Q: An aspartate sits on a loop between a strand and a helix of the target, pyrroloquinoline quinone biosynthesis protein D from Hyphomicrobiales. How does a nanobody meet this site?

Target: METSAKPRLPRGVKLRHDDVRQRWTLLAPERIFEVDGTAAAVLQLCDGERDLGRIVAELAARYNAPPAMIEKDVVAMLGDLEAKRVLDL

Starting nanobody: QVQLQESGGGLVQPGGSLRLSCAASGLSFFFYDASWYRQAPGKERELVATTSSSDGSTQYADSVKGRFTISRDNAKNTVSLQMNSLKPEDTAVYYCNLKRTSFGKEYDYWGQGTQVTVSS

A: Its CDR3 meets the aspartate, Asp36, and neighbouring hydrophobic residues, while CDR1 lies against the target's helices. Numbering runs sequentially along each chain, without an antibody scheme. All structures and binding outcomes here are computational estimates, and none has been measured.

Q: What happens with threonine in place of the binder's Ser28 and leucine in place of Phe31?

A: Ser28 rests against target Met69, and Phe31 against Thr38, Val42 and Asp73. The variant scores far below the starting design, which remains the incumbent, the best so far. It cannot be placed reliably, and either substitution could be responsible.

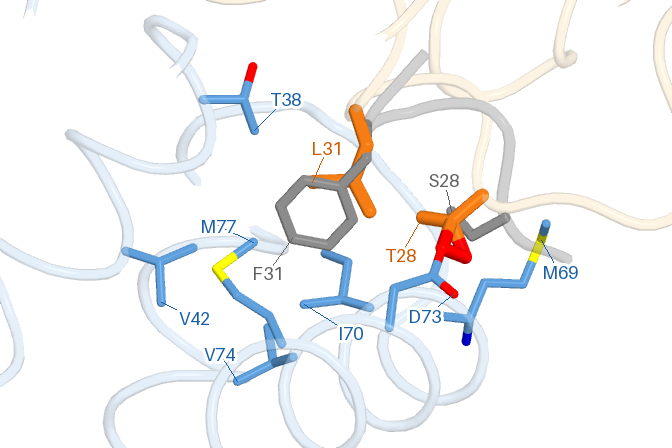
Threonine at 28 and leucine at 31 near target Thr38, Met69 and Asp73, with old side chains gray, new ones orange and target residues blue. Only one of the repeated predictions is pictured each time, with dashes for its possible hydrogen bonds; the description keeps to bonds found in a majority of the models.

Q: And arginine in place of Ser102?

A: The serine touches target Asp36 and hydrogen-bonds to its backbone. Arginine is predicted to be harmful. Its binding geometry is uncertain, but a long side chain may fit this close approach poorly despite the complementary charge.

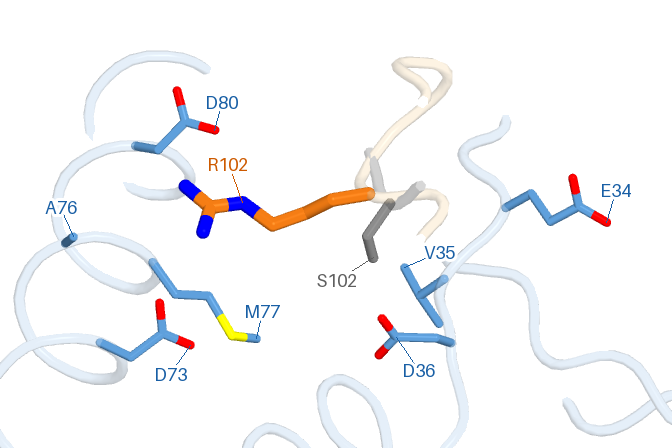
Arginine at 102 with target Glu34, Val35 and Asp36.

Q: What about tyrosine in place of Thr101?

A: Thr101 only grazes target Asp36. The modelled interaction gets stronger, making this variant the incumbent. Tyrosine lies against target Glu34, so the gain probably comes from its ring reaching surface that threonine leaves uncovered.

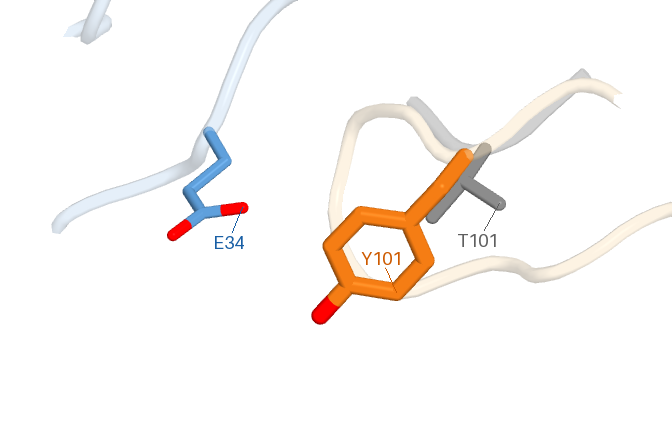
Tyrosine at 101 with target Glu34.

Q: How does histidine fare in place of both Phe31 and Ser102?

A: Phe31 now contacts target Thr38, Ala39, Val42, Asp73 and Met77, while Ser102 bonds to the Asp36 backbone. This variant is superior by the score, and both substitutions carry forward. His31 hydrogen-bonds to Thr38 and Asp73, and His102 leans on Val35. Satisfying those polar groups plausibly helps, though neither histidine can be credited alone.

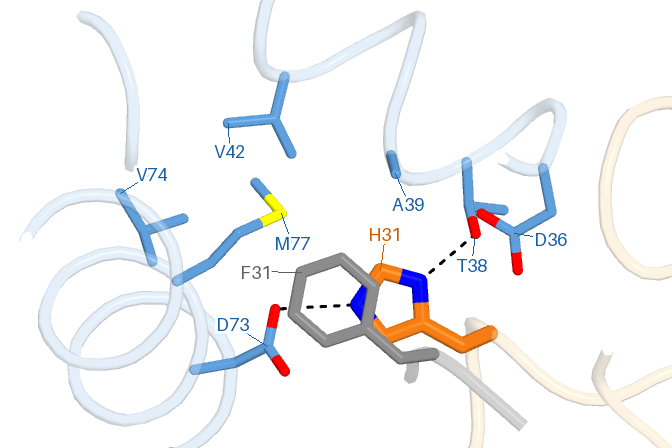
Histidine at 31 with target Thr38, Val42 and Asp73.

Q: Take glycine in place of Tyr101, with leucine in place of Phe103. What follows?

A: Tyr101 touches and hydrogen-bonds to target Glu34, and Phe103 nestles against Phe33, Val35 and Leu81. Predicted affinity decreases sharply. Gly101 forms a backbone bond with Asp36. Leu103 keeps its backbone bond to Glu34 and its Phe33 contact but loses Val35 and Leu81, suggesting that it underfills the hydrophobic patch.

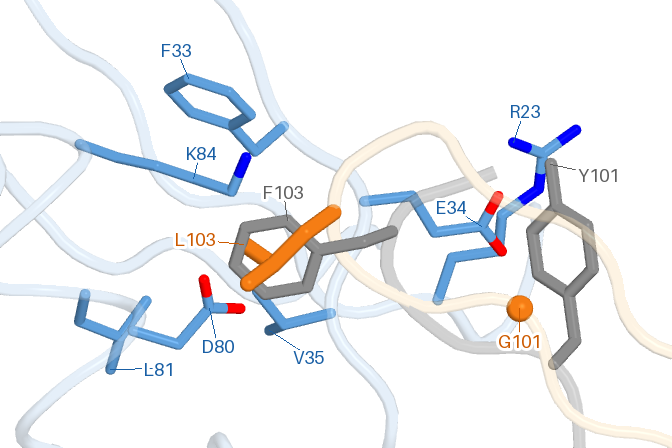
Glycine at 101 and leucine at 103 with target Phe33, Glu34, Val35 and Leu81.

Q: And glycine in place of Tyr101 alone?

A: This removes the same side chain from target Glu34. The variant scores below the incumbent, though by less than the pair does. Glycine merely brushes Val35 and Asp36. The comparison suggests that tyrosine contributes and that losing Phe103 adds a further cost.

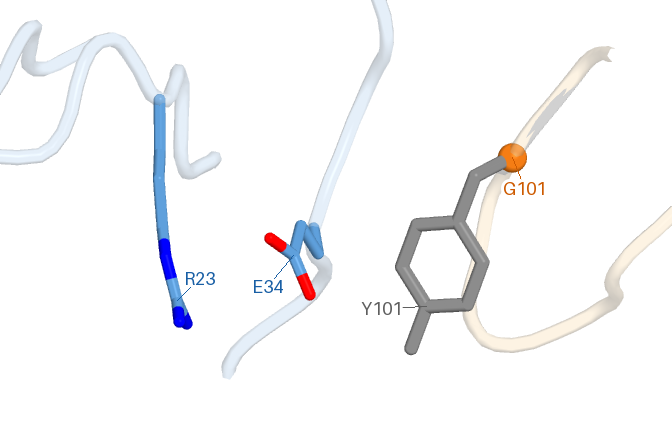
Glycine at 101 with target Arg23 and Glu34.

Q: What of histidine in place of Phe30, with arginine in place of Gly104?

A: Phe30 sits among target Thr38, Tyr63, Ile70 and Asp73, while Gly104 hardly reaches Glu34. The modelled interaction gets much weaker, and no dependable arrangement emerges. A polar ring may suit this partly hydrophobic niche badly, or arginine may disturb CDR3.

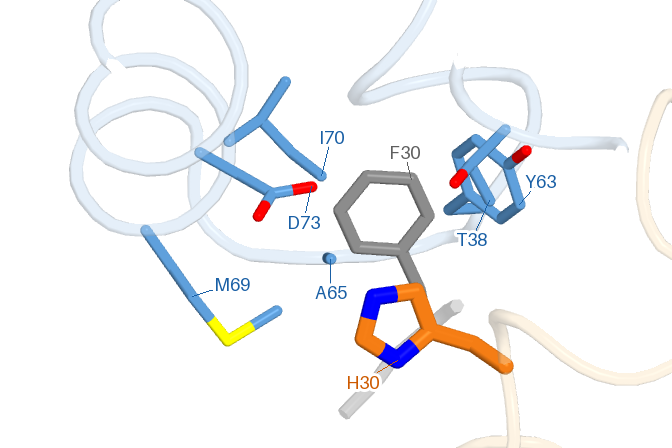
Histidine at 30 with target Thr38, Tyr63, Ile70 and Asp73.

Q: How about valine in place of His31?

A: His31 hydrogen-bonds to target Thr38 and Asp73. The variant is inferior by the score. Valine still touches Thr38, but its side chain can form neither bond, which probably explains the loss.

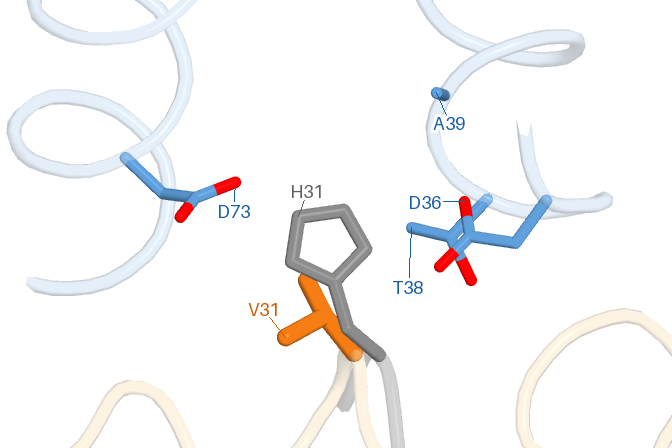
Valine at 31 with target Thr38 and Asp73.

Q: And glycine in place of Ser28, with asparagine in place of Ser53?

A: In the incumbent, Ser28 hydrogen-bonds to target Asp73, and Ser53, in CDR2, skims Thr38 and Tyr63. Together the substitutions are predicted to be very harmful. Glycine loses the bond, asparagine gains nothing, and framework contacts with target Asn64 and Ala65 disappear. Any of these could contribute.

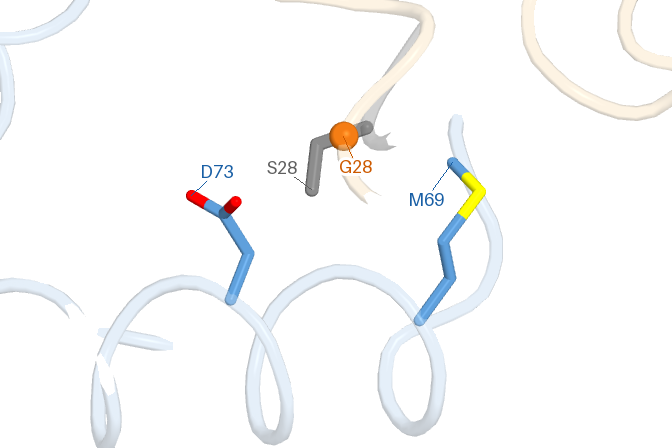
Glycine at 28 with target Met69 and Asp73.

Q: What does arginine do in place of Tyr101?

A: It replaces the ring that hydrogen-bonds to target Glu34, and predicted affinity decreases. Arginine forms a salt bridge with Glu34 but also approaches target Arg23, so repulsion may outweigh the attraction.

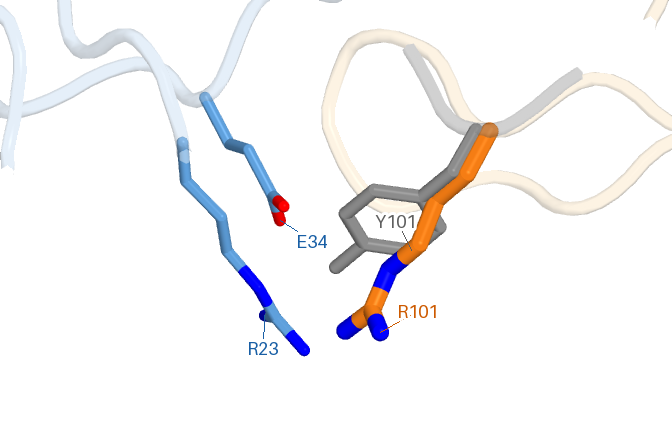
Arginine at 101 with target Arg23 and Glu34.

Q: What about leucine in place of His31, with lysine in place of Arg100?

A: His31 bonds to target Thr38 and Asp73, and Arg100 makes a salt bridge with Asp36. This variant is far inferior by the score, with no trustworthy placement. Leucine cannot supply histidine's bonds, and lysine keeps the charge but changes its geometry. Their effects cannot be separated.

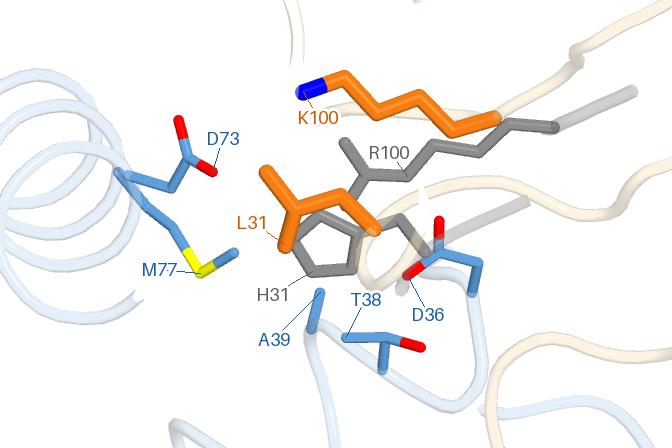
Leucine at 31 and lysine at 100 with target Asp36, Thr38 and Asp73.

Q: And tyrosine in place of Ser28, with asparagine in place of His31?

A: Both old residues hydrogen-bond to target Asp73, and His31 also to Thr38. Predicted affinity decreases steeply, and the complex is too uncertain to interpret. Tyrosine might crowd the helix, or asparagine might miss histidine's partners.

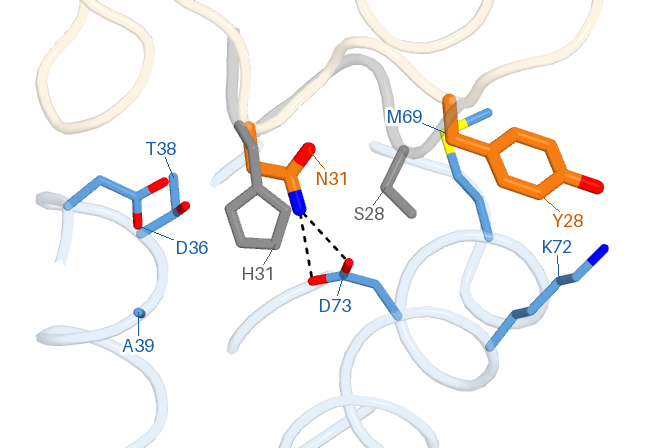
Tyrosine at 28 and asparagine at 31 with target Thr38, Met69 and Asp73.

Q: How do lysine in place of Tyr101 and serine in place of His102 fare?

A: Tyr101 engages target Glu34, and His102 touches Val35. The variant scores above the incumbent and replaces it. Lysine makes only glancing contact with Asp36, but the restored serine hydrogen-bonds to both its backbone and side chain, and the binder's Phe103 regains target Ala39 and Met77. Closer seating of CDR3 is a plausible reason, with the credit unresolved between the substitutions.

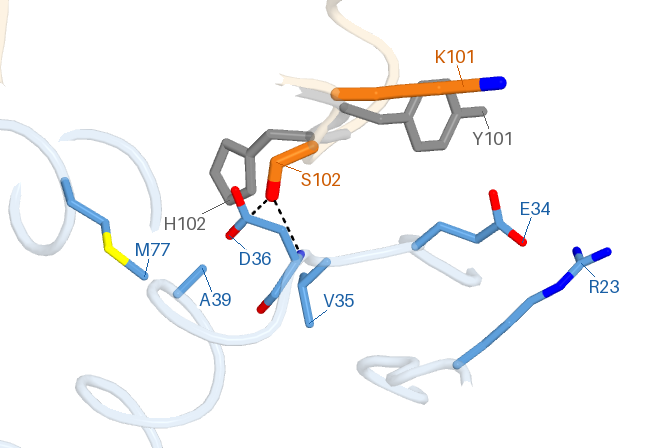
Lysine at 101 and serine at 102 with target Glu34, Val35 and Asp36.

Q: What about arginine in place of His31?

A: Histidine still bonds to target Thr38 and Asp73. Arginine is predicted to be helpful and is carried forward. It hydrogen-bonds to the side chain and backbone of Thr38 and forms a salt bridge with Asp73. A full positive charge with several donor groups probably suits these partners better.

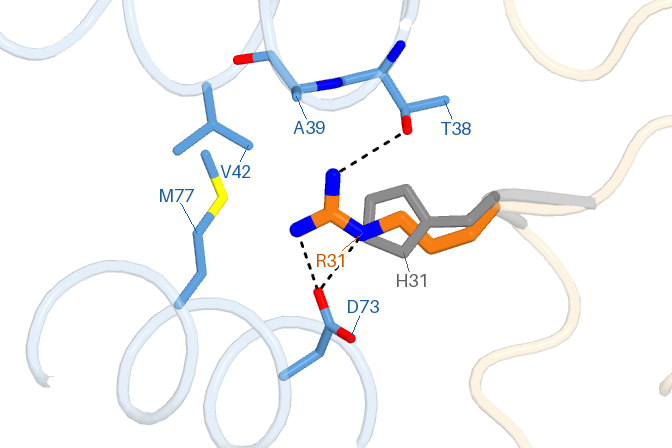
Arginine at 31 with target Thr38 and Asp73.

Q: And leucine in place of Arg31, with asparagine in place of Lys101?

A: Arg31 links target Thr38 and Asp73, while Lys101 scarcely meets Asp36. The modelled interaction gets far weaker. Leucine touches both of arginine's partners without bonding to them, and asparagine stays peripheral. The lost polar links are the likelier cause, although binder Ser102 also loses its bond to the Asp36 side chain.

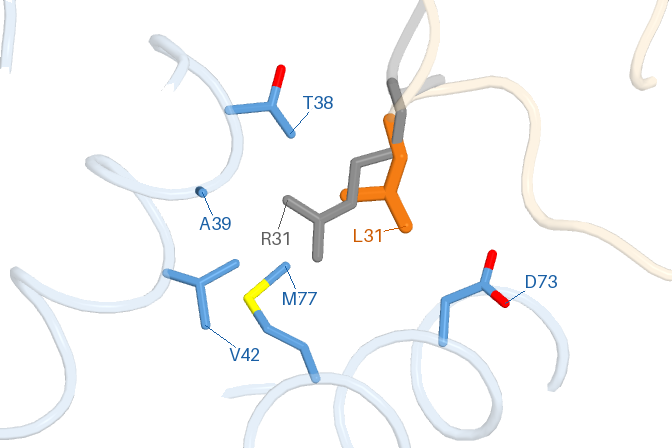
Leucine at 31 with target Thr38, Val42 and Asp73.

Q: What happens with aspartate in place of Phe29 and methionine in place of Phe30?

A: Phe29 lightly touches target Met69, and Phe30 fills the niche by Tyr63 and Ile70. The variant scores far below the incumbent and has no credible binding geometry. Aspartate may unsettle CDR1, or methionine may fill the niche less well than a ring.

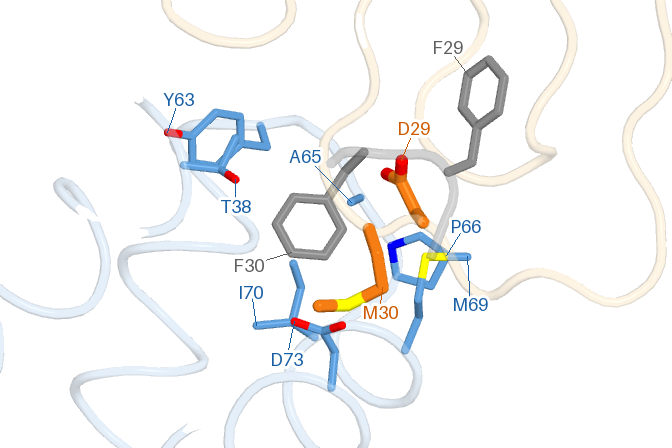
Aspartate at 29 and methionine at 30, laid onto the earlier design's pose, with target Tyr63, Met69 and Ile70.

Q: Which design is best overall?

A: The one with arginine in place of the original Phe31 and lysine in place of Thr101. It scores far above the start, and its interface is predicted with confidence.

Final nanobody: QVQLQESGGGLVQPGGSLRLSCAASGLSFFRYDASWYRQAPGKERELVATTSSSDGSTQYADSVKGRFTISRDNAKNTVSLQMNSLKPEDTAVYYCNLKRKSFGKEYDYWGQGTQVTVSS

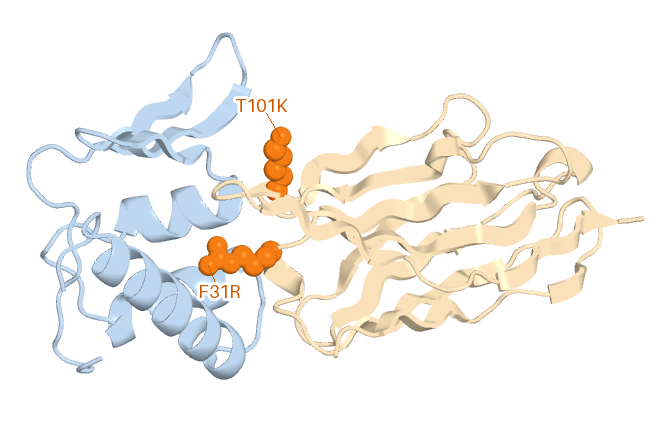
The final complex, with the target pale blue, the binder pale orange and side chains that differ from the start as orange spheres.

Q: What does this target want from a binder?

A: The predictions favor a positively charged hydrogen-bond donor at binder position 31, best supplied by arginine, facing target Thr38 and Asp73. They also favor keeping Ser28 beside Asp73, Arg100 and Ser102 at Asp36, and aromatic rings at 30, against Tyr63 and Ile70, and at 103, against Phe33, Val35, Met77 and Leu81. Support for 28, 30, 100 and 103 rests on contacts and paired substitutions, so it is less direct. Binder framework residues Asn74 and Ala75 add bonds to the target backbone at Tyr63 and Asn64.

Position 101 accepts tyrosine, or lysine alongside Ser102. The predictions disfavor aliphatic side chains at 31, glycine at 101, and arginine at 101 or 102, so positive charge seems to help only where its shape and neighbours suit it.